Tuning a minibinder against YtxJ

The target is the bacillithiol system redox-active protein YtxJ from Weeksellaceae, or possibly one domain of it: MSIFNNIFGGNSNGSSLKEFWNEIQSSEDLEAAVEASKLGKVVIFKHSTRCMISKTVLRNFERQIESESVDLLKFYYLDLLNHRDISNEIAQKFSVVHQSPQIVVIENSQVIHHASHDNIDLSLILAL

The starting design is a 63-residue minibinder with three helices: NFKSYYYSAYDYIFDYIDDEDERRRAARRLRRRARRMKRLARRNGDEEAYDFFYYMEYFLDDV

Co-folded model of the target and the binder:
């Protein structure tokens, strides 16, 4: 509920991804993210680029990242409309039903948390 | 529950309907249902449902 209170936050002018994102564009990139989870928590954000809910939640999540100490987290971004195959792979591999936007948090190659829509909240991830 | 239904419908419309006109029609239908449920939630004093349907209607408004 509260995450939607920031609907009128700052503007994105179509700029490139924030520097903390590691973009997943292949199955190999997904495998690398899962491997990186052996060293700390990995957060995969599945984004639907034409979905207003996803745009709003992504903007709010990015603001949380910029305002918090997140040195122990590694952030990965998936453009799910351009990579439906990878989105499906995540759903099958981790047994998490596809939703968008959706985060999947991985530690030691295992999903420890997932959330979608208005349940996406960096503070909950930091408390894991 | 009711939130799951509306989110699933929303996700289907924007993730899987590639035709813009078809997507717009589906979004308008879902928006009308959300508006009706918002009004019902107001009558019943259900603040959680009211807030949910208010934002669902808002996110469906740009079609």

The site on YtxJ has a greasy side and a polar side. Target residues Phe4, Ile7, Met52, Ile53 and Thr56 form a mostly hydrophobic patch that meets the binder's third helix. Target residues Ser48, Arg50, Arg84, His98, Ser100, His117 and Asp118 offer hydrogen bonds and charges to the binder's first helix and the loop after it.

All structures and binding outcomes here come from a model, and none is a measurement. Each mutant changes the binder and is compared with the running best from which it is made.

Problem: What does D21R, a charge reversal in the second helix, do to the starting design?

Solution: Computed binding stays about level. Neither the aspartate nor the arginine has a lasting contact with the target. Binder Asp11 stops packing against target His117, at no evident cost. The starting design remains the running best.

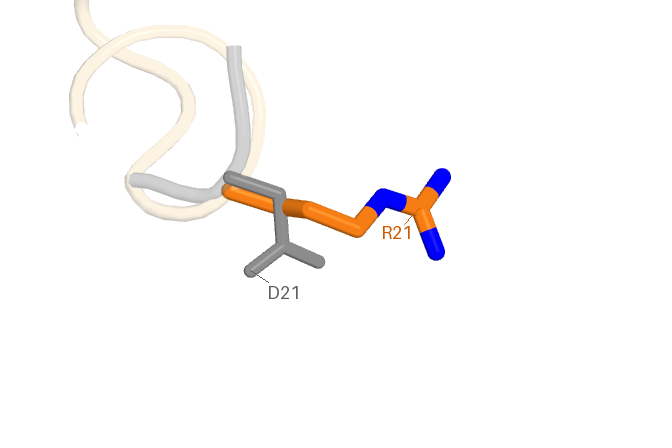
D21R, with the old side chain gray and the new one orange; target residues, blue in close-ups, are too distant to appear here. In every panel, a dashed line is a polar contact in that particular model; some don't hold up in repeat predictions, and the text doesn't count them.

Problem: How does the first helix take F14I, which trades a ring for a branched side chain?

Solution: Computed binding goes down, so Phe14 stays. This binder residue rests against target Cys51 while its backbone hydrogen-bonds to target Arg50. The mutant cannot be placed reliably, leaving its contacts unknown, but hydrophobicity alone seems insufficient here.

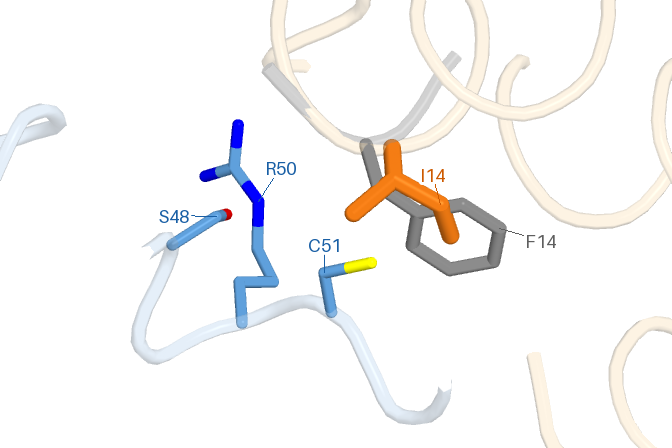
F14I beside target Ser48, Arg50 and Cys51.

Problem: What happens with D62F, in the loop at the binder's C-terminal end?

Solution: Computed binding goes up, and this mutant becomes the running best. The aspartate has no stable partner on the target, whereas the phenylalanine lies against target Met52. A ring suits methionine's flexible, nonpolar side chain, and probably extends the hydrophobic part of the interface.

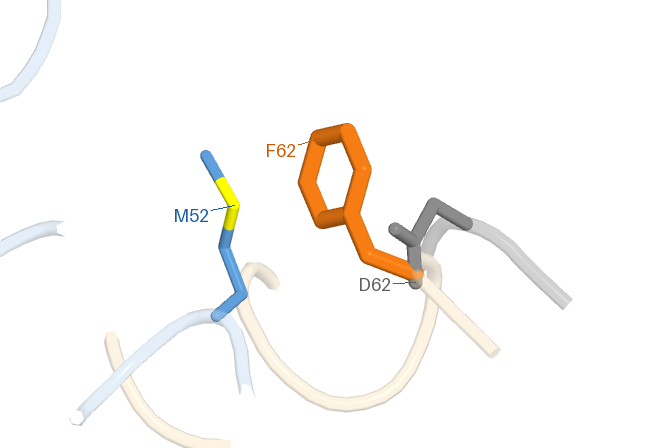
D62F beside target Met52.

Problem: What comes of R23N, which puts a short, neutral side chain in the second helix?

Solution: Computed binding goes down sharply, and the mutation is dropped. Binder Arg23 sits close to target Arg50, which looks repulsive, yet the two also pack together. With asparagine, no dependable binding arrangement emerges. Arginines can stack their flat ends, so the packing may be worth more than the like charges cost.

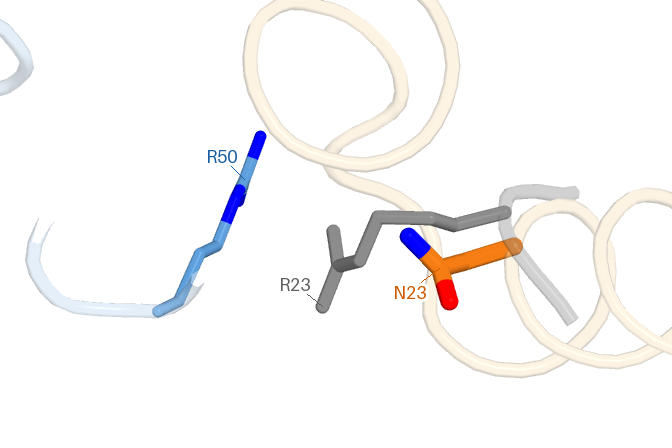
R23N beside target Arg50.

Problem: How does D18Y fare in the loop after the first helix?

Solution: It sends computed binding far down, so Asp18 is kept. The binder's aspartate forms salt bridges with target Arg50 and Arg84. Tyrosine makes no lasting contact, and neighbouring binder Ile17 loses its backbone hydrogen bond to target Arg50. The negative charge likely anchors this loop against the arginines.

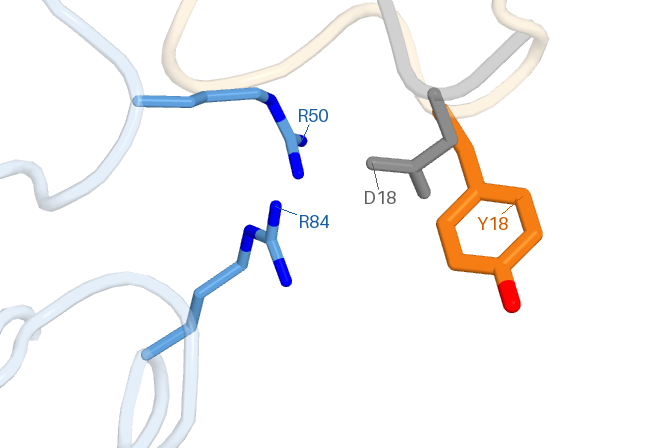
D18Y with target Arg50 and Arg84.

Problem: What does F59Q, a polar replacement in the third helix, do?

Solution: Computed binding goes down steeply, and the running best stands. Binder Phe59 nestles among target Phe4, Met52, Ile53 and Thr56. Glutamine keeps only Ile53, packing against it and hydrogen-bonding to its backbone. Nearby, binder Tyr55 trades target Phe4 for Ile53, and binder Tyr58 leaves target Ile7. The new hydrogen bond apparently cannot repay the lost nonpolar contact.

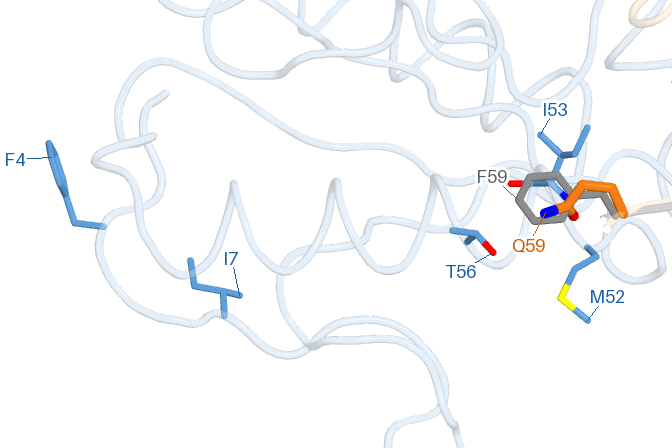
F59Q among target Phe4, Ile7, Met52, Ile53 and Thr56.

Problem: What is the effect of K38R in the second helix?

Solution: There is little change in computed binding. Both side chains are positive, and neither engages the target steadily. The running best keeps Lys38.

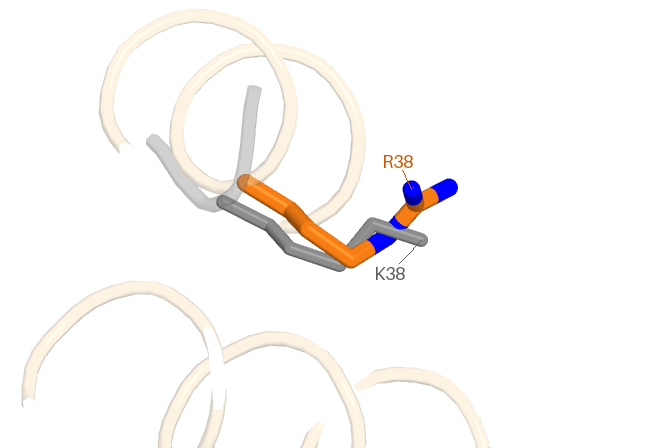
K38R, with no target residue near enough to draw.

Problem: How does F59I, a hydrophobic replacement in the third helix, compare?

Solution: Computed binding goes far down, and Phe59 stays. The model finds no convincing placement for the mutant. Isoleucine is shorter and branches near the backbone, so it may be unable to span target Phe4, Met52, Ile53 and Thr56 as the ring does.

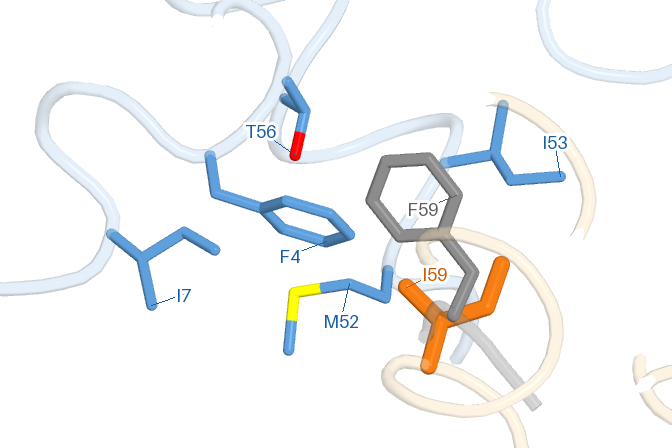
F59I among target Phe4, Ile7, Met52, Ile53 and Thr56.

Problem: What about F59M, an unbranched side chain at the same position?

Solution: Computed binding goes down, though less than with glutamine or isoleucine. Methionine still reaches target Met52, Ile53 and Thr56, but both it and binder Tyr55 are out of contact with target Phe4. Together, these replacements suggest that the patch rewards nonpolar reach, and a broad ring most of all. The binder keeps Phe59.

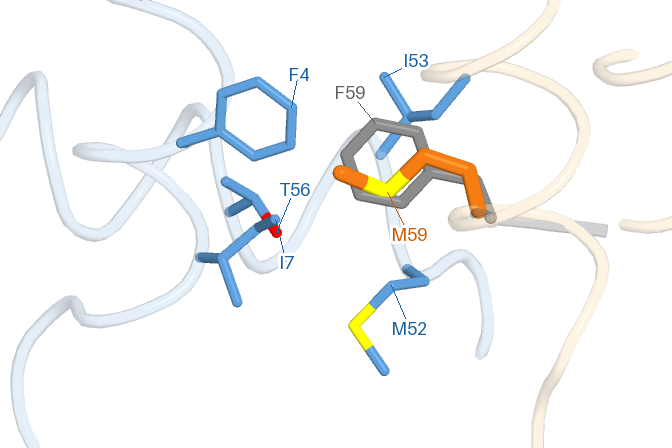
F59M among target Phe4, Ile7, Met52, Ile53 and Thr56.

Problem: What happens when F14Y in the first helix joins D51Y, Y55R and F59M in the third?

Solution: Computed binding goes down a long way, and none is kept. In the running best, binder Phe14 meets target Arg50 and Cys51, Asp51 grazes target Met1, Tyr55 covers target Met1, Phe4 and Ile7, and Phe59 fills the hydrophobic patch. The mutant's own contacts are uncertain because it has no reliable placement. F59M is harmful alone, but the other mutations' shares cannot be separated.

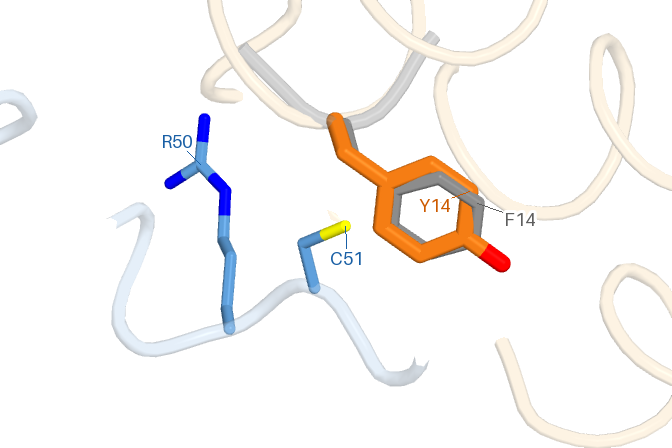
F14Y beside target Arg50 and Cys51.

Problem: How does the smaller ring of Y7H play out in the first helix?

Solution: With histidine, computed binding goes down, so Tyr7 stays. The binder's tyrosine lies against target Ile53, His117 and Asp118 and hydrogen-bonds to Asp118. Histidine retains only His117, and binder Tyr55 and Phe59 both lose target Phe4. Tyrosine's length probably lets it bridge the greasy and polar sides of the site.

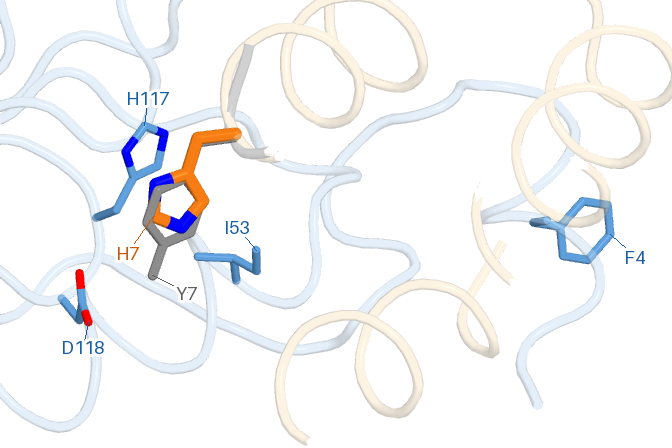
Y7H with target Phe4, Ile53, His117 and Asp118.

Problem: What do D11A, I17M, R23V and Y55F, spread over all three helices and a loop, do together?

Solution: They take computed binding sharply down and are all discarded. Alanine cannot reproduce binder Asp11's hydrogen bonds to target His117 and the backbone of target Ser100. Binder Ile17 and Arg23 both normally meet target Arg50, and Tyr55 rests on the target's N-terminal stretch. With no trustworthy structure for the mutant complex and no mutation isolated, the blame cannot be assigned.

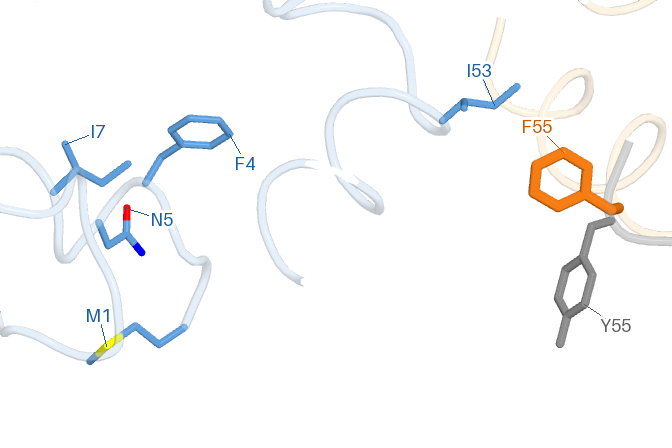
Y55F with target Met1, Phe4, Asn5, Ile7 and Ile53.

Problem: What follows from D15E, which lengthens an acid in the first helix by one carbon?

Solution: Computed binding goes down heavily, and Asp15 is retained. The binder's aspartate hydrogen-bonds to target Ser48, His98 and Ser100 and touches Leu80, while its backbone bonds to target Arg84. Glutamate keeps the His98 and Arg84 bonds, adding packing on His98 and a backbone bond to target Arg50, but loses both serines and Leu80. This polar niche seems to need exact reach as well as charge.

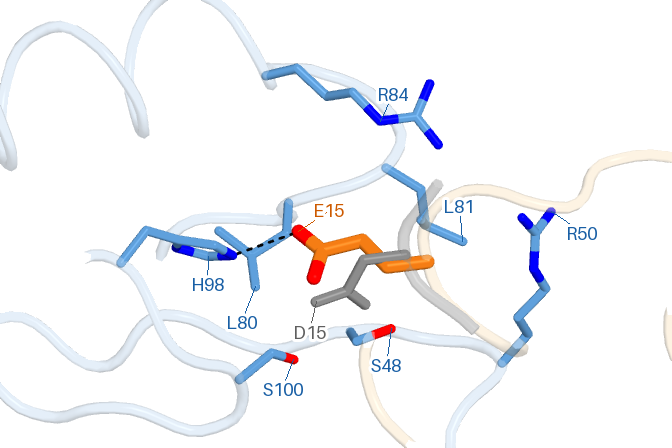
D15E with target Ser48, Arg50, Leu80, Arg84, His98 and Ser100.

Problem: How do D11Q, F14W and Y16D in the first helix combine with R23D in the second?

Solution: Computed binding goes far down, leaving the running best unchanged. The original binder residues all touch the target: Asp11 at Ser100 and His117, Phe14 at Arg50 and Cys51, Tyr16 at His98, and Arg23 at Arg50. An acid near target Arg50 looks attractive, but the mutant settles into no clear arrangement, and the individual effects remain unknown.

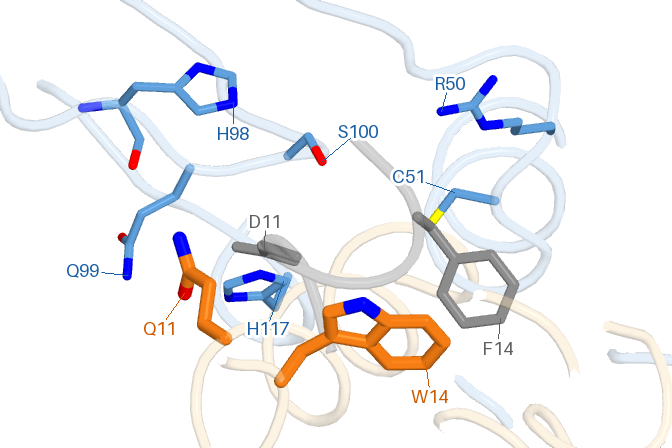
F14W and D11Q laid onto the earlier design's pose, with target Arg50, Cys51, His98, Gln99, Ser100 and His117.

Problem: What does Y10N, a ring exchanged for a small amide, do in the first helix?

Solution: Computed binding goes up by a large margin, and Y10N joins D62F in the running best. Binder Tyr10 presses on target Cys51 and Ile53 and hydrogen-bonds to the backbone of Met52 and Ile53, while asparagine only brushes Cys51 and Ile53. However, binder Phe14 now packs against target Arg50, and binder Met56 against target Ile53. One reading is that the bulky tyrosine, despite its own contacts, keeps other residues from settling onto the target.

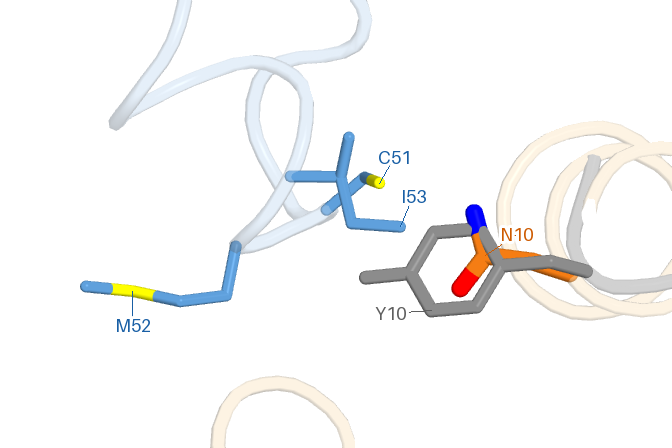
Y10N beside target Cys51, Met52 and Ile53.

Problem: How does the third helix respond to M56V?

Solution: Computed binding goes down, so Met56 stays. Valine loses the methionine's contact with target Ile53, probably because it is too short. Binder Phe52 also leaves target Met1, and binder Tyr55 loses its packing on target Phe4 and its hydrogen bond to target Asn5.

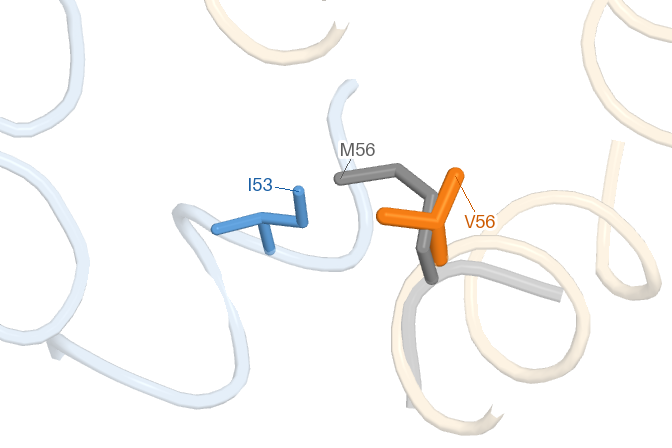
M56V beside target Ile53.

Problem: What is the result of D51T, which removes a charge from the third helix?

Solution: Computed binding holds roughly steady, and the mutation is not adopted. Binder Asp51 leans on target Met1, while threonine has no regular contact. Binder Tyr55 also loses its hydrogen bond to target Asn5, so these interactions appear to matter little.

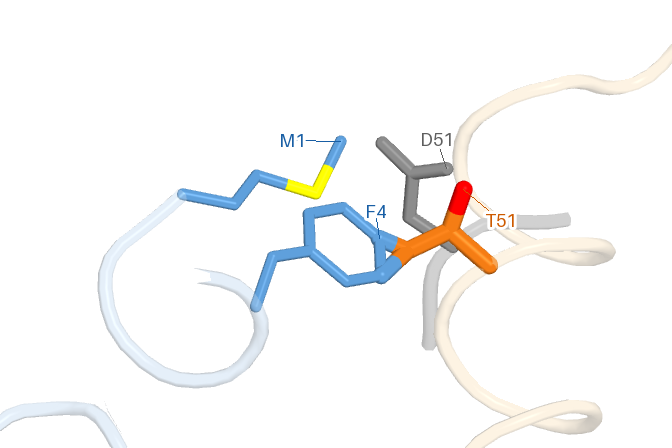
D51T with target Met1 and Phe4.

Problem: What happens with F2Y in the first helix, D21R in the second, and D51T and D61R in the third?

Solution: Computed binding goes up, and all four enter the running best. None of the new residues steadily touches the target. Of the old ones only Asp51 does, and both its contact with target Met1 and that of binder Phe52 disappear. The contacts do not explain the gain. The binder's more positive charge might contribute, but no single mutation earns the credit: D21R and D51T each change little alone, and F2Y and D61R are untested separately.

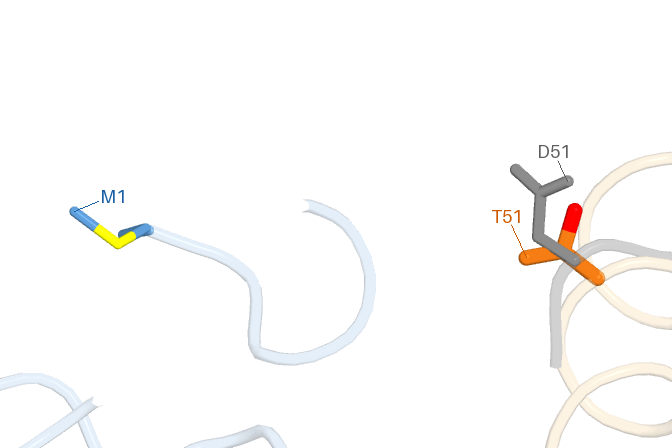
D51T with target Met1.

This last mutant is the overall best, with computed binding far above the start and a confidently predicted interface. It carries F2Y, Y10N, D21R, D51T, D61R and D62F: NYKSYYYSANDYIFDYIDDERERRRAARRLRRRARRMKRLARRNGDEEAYTFFYYMEYFLRFV

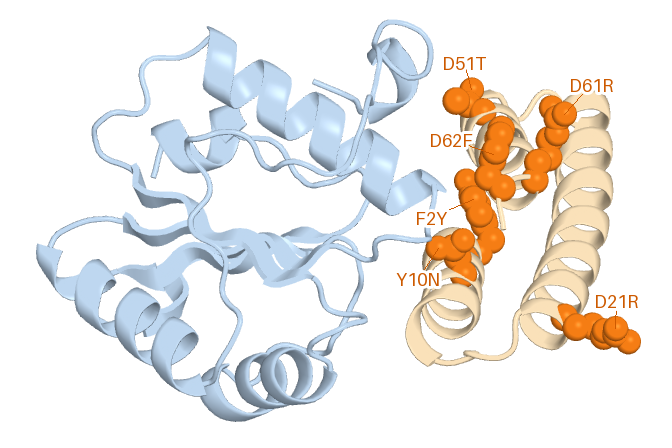
The final complex, with the target pale blue, the binder pale orange, and side chains that differ from the start as orange spheres.

On the polar side of YtxJ, the predictions favor precisely placed aspartates: binder Asp15 for target Ser48, His98 and Ser100, and binder Asp18 for target Arg50 and Arg84. They also favor the binder's aromatic Phe14 and long Arg23 around target Arg50, and Tyr7 reaching from target Ile53 to Asp118. Binder Asp11, Tyr16 and Ile17 complete this surface, though none is tested alone.

On the greasy side, the predictions favor nonpolar side chains with reach: binder Phe59 in the centre, Met56 on target Ile53 and Phe62 on target Met52, with Tyr55 and Tyr58 covering the target's N-terminal stretch. At binder position 10, they prefer a small asparagine to a tyrosine with more contacts of its own. They argue against lengthening the binder's Asp15, giving up the acid at 18, shortening Arg23 or Met56, and replacing the rings at 7, 14 and 59 with smaller side chains.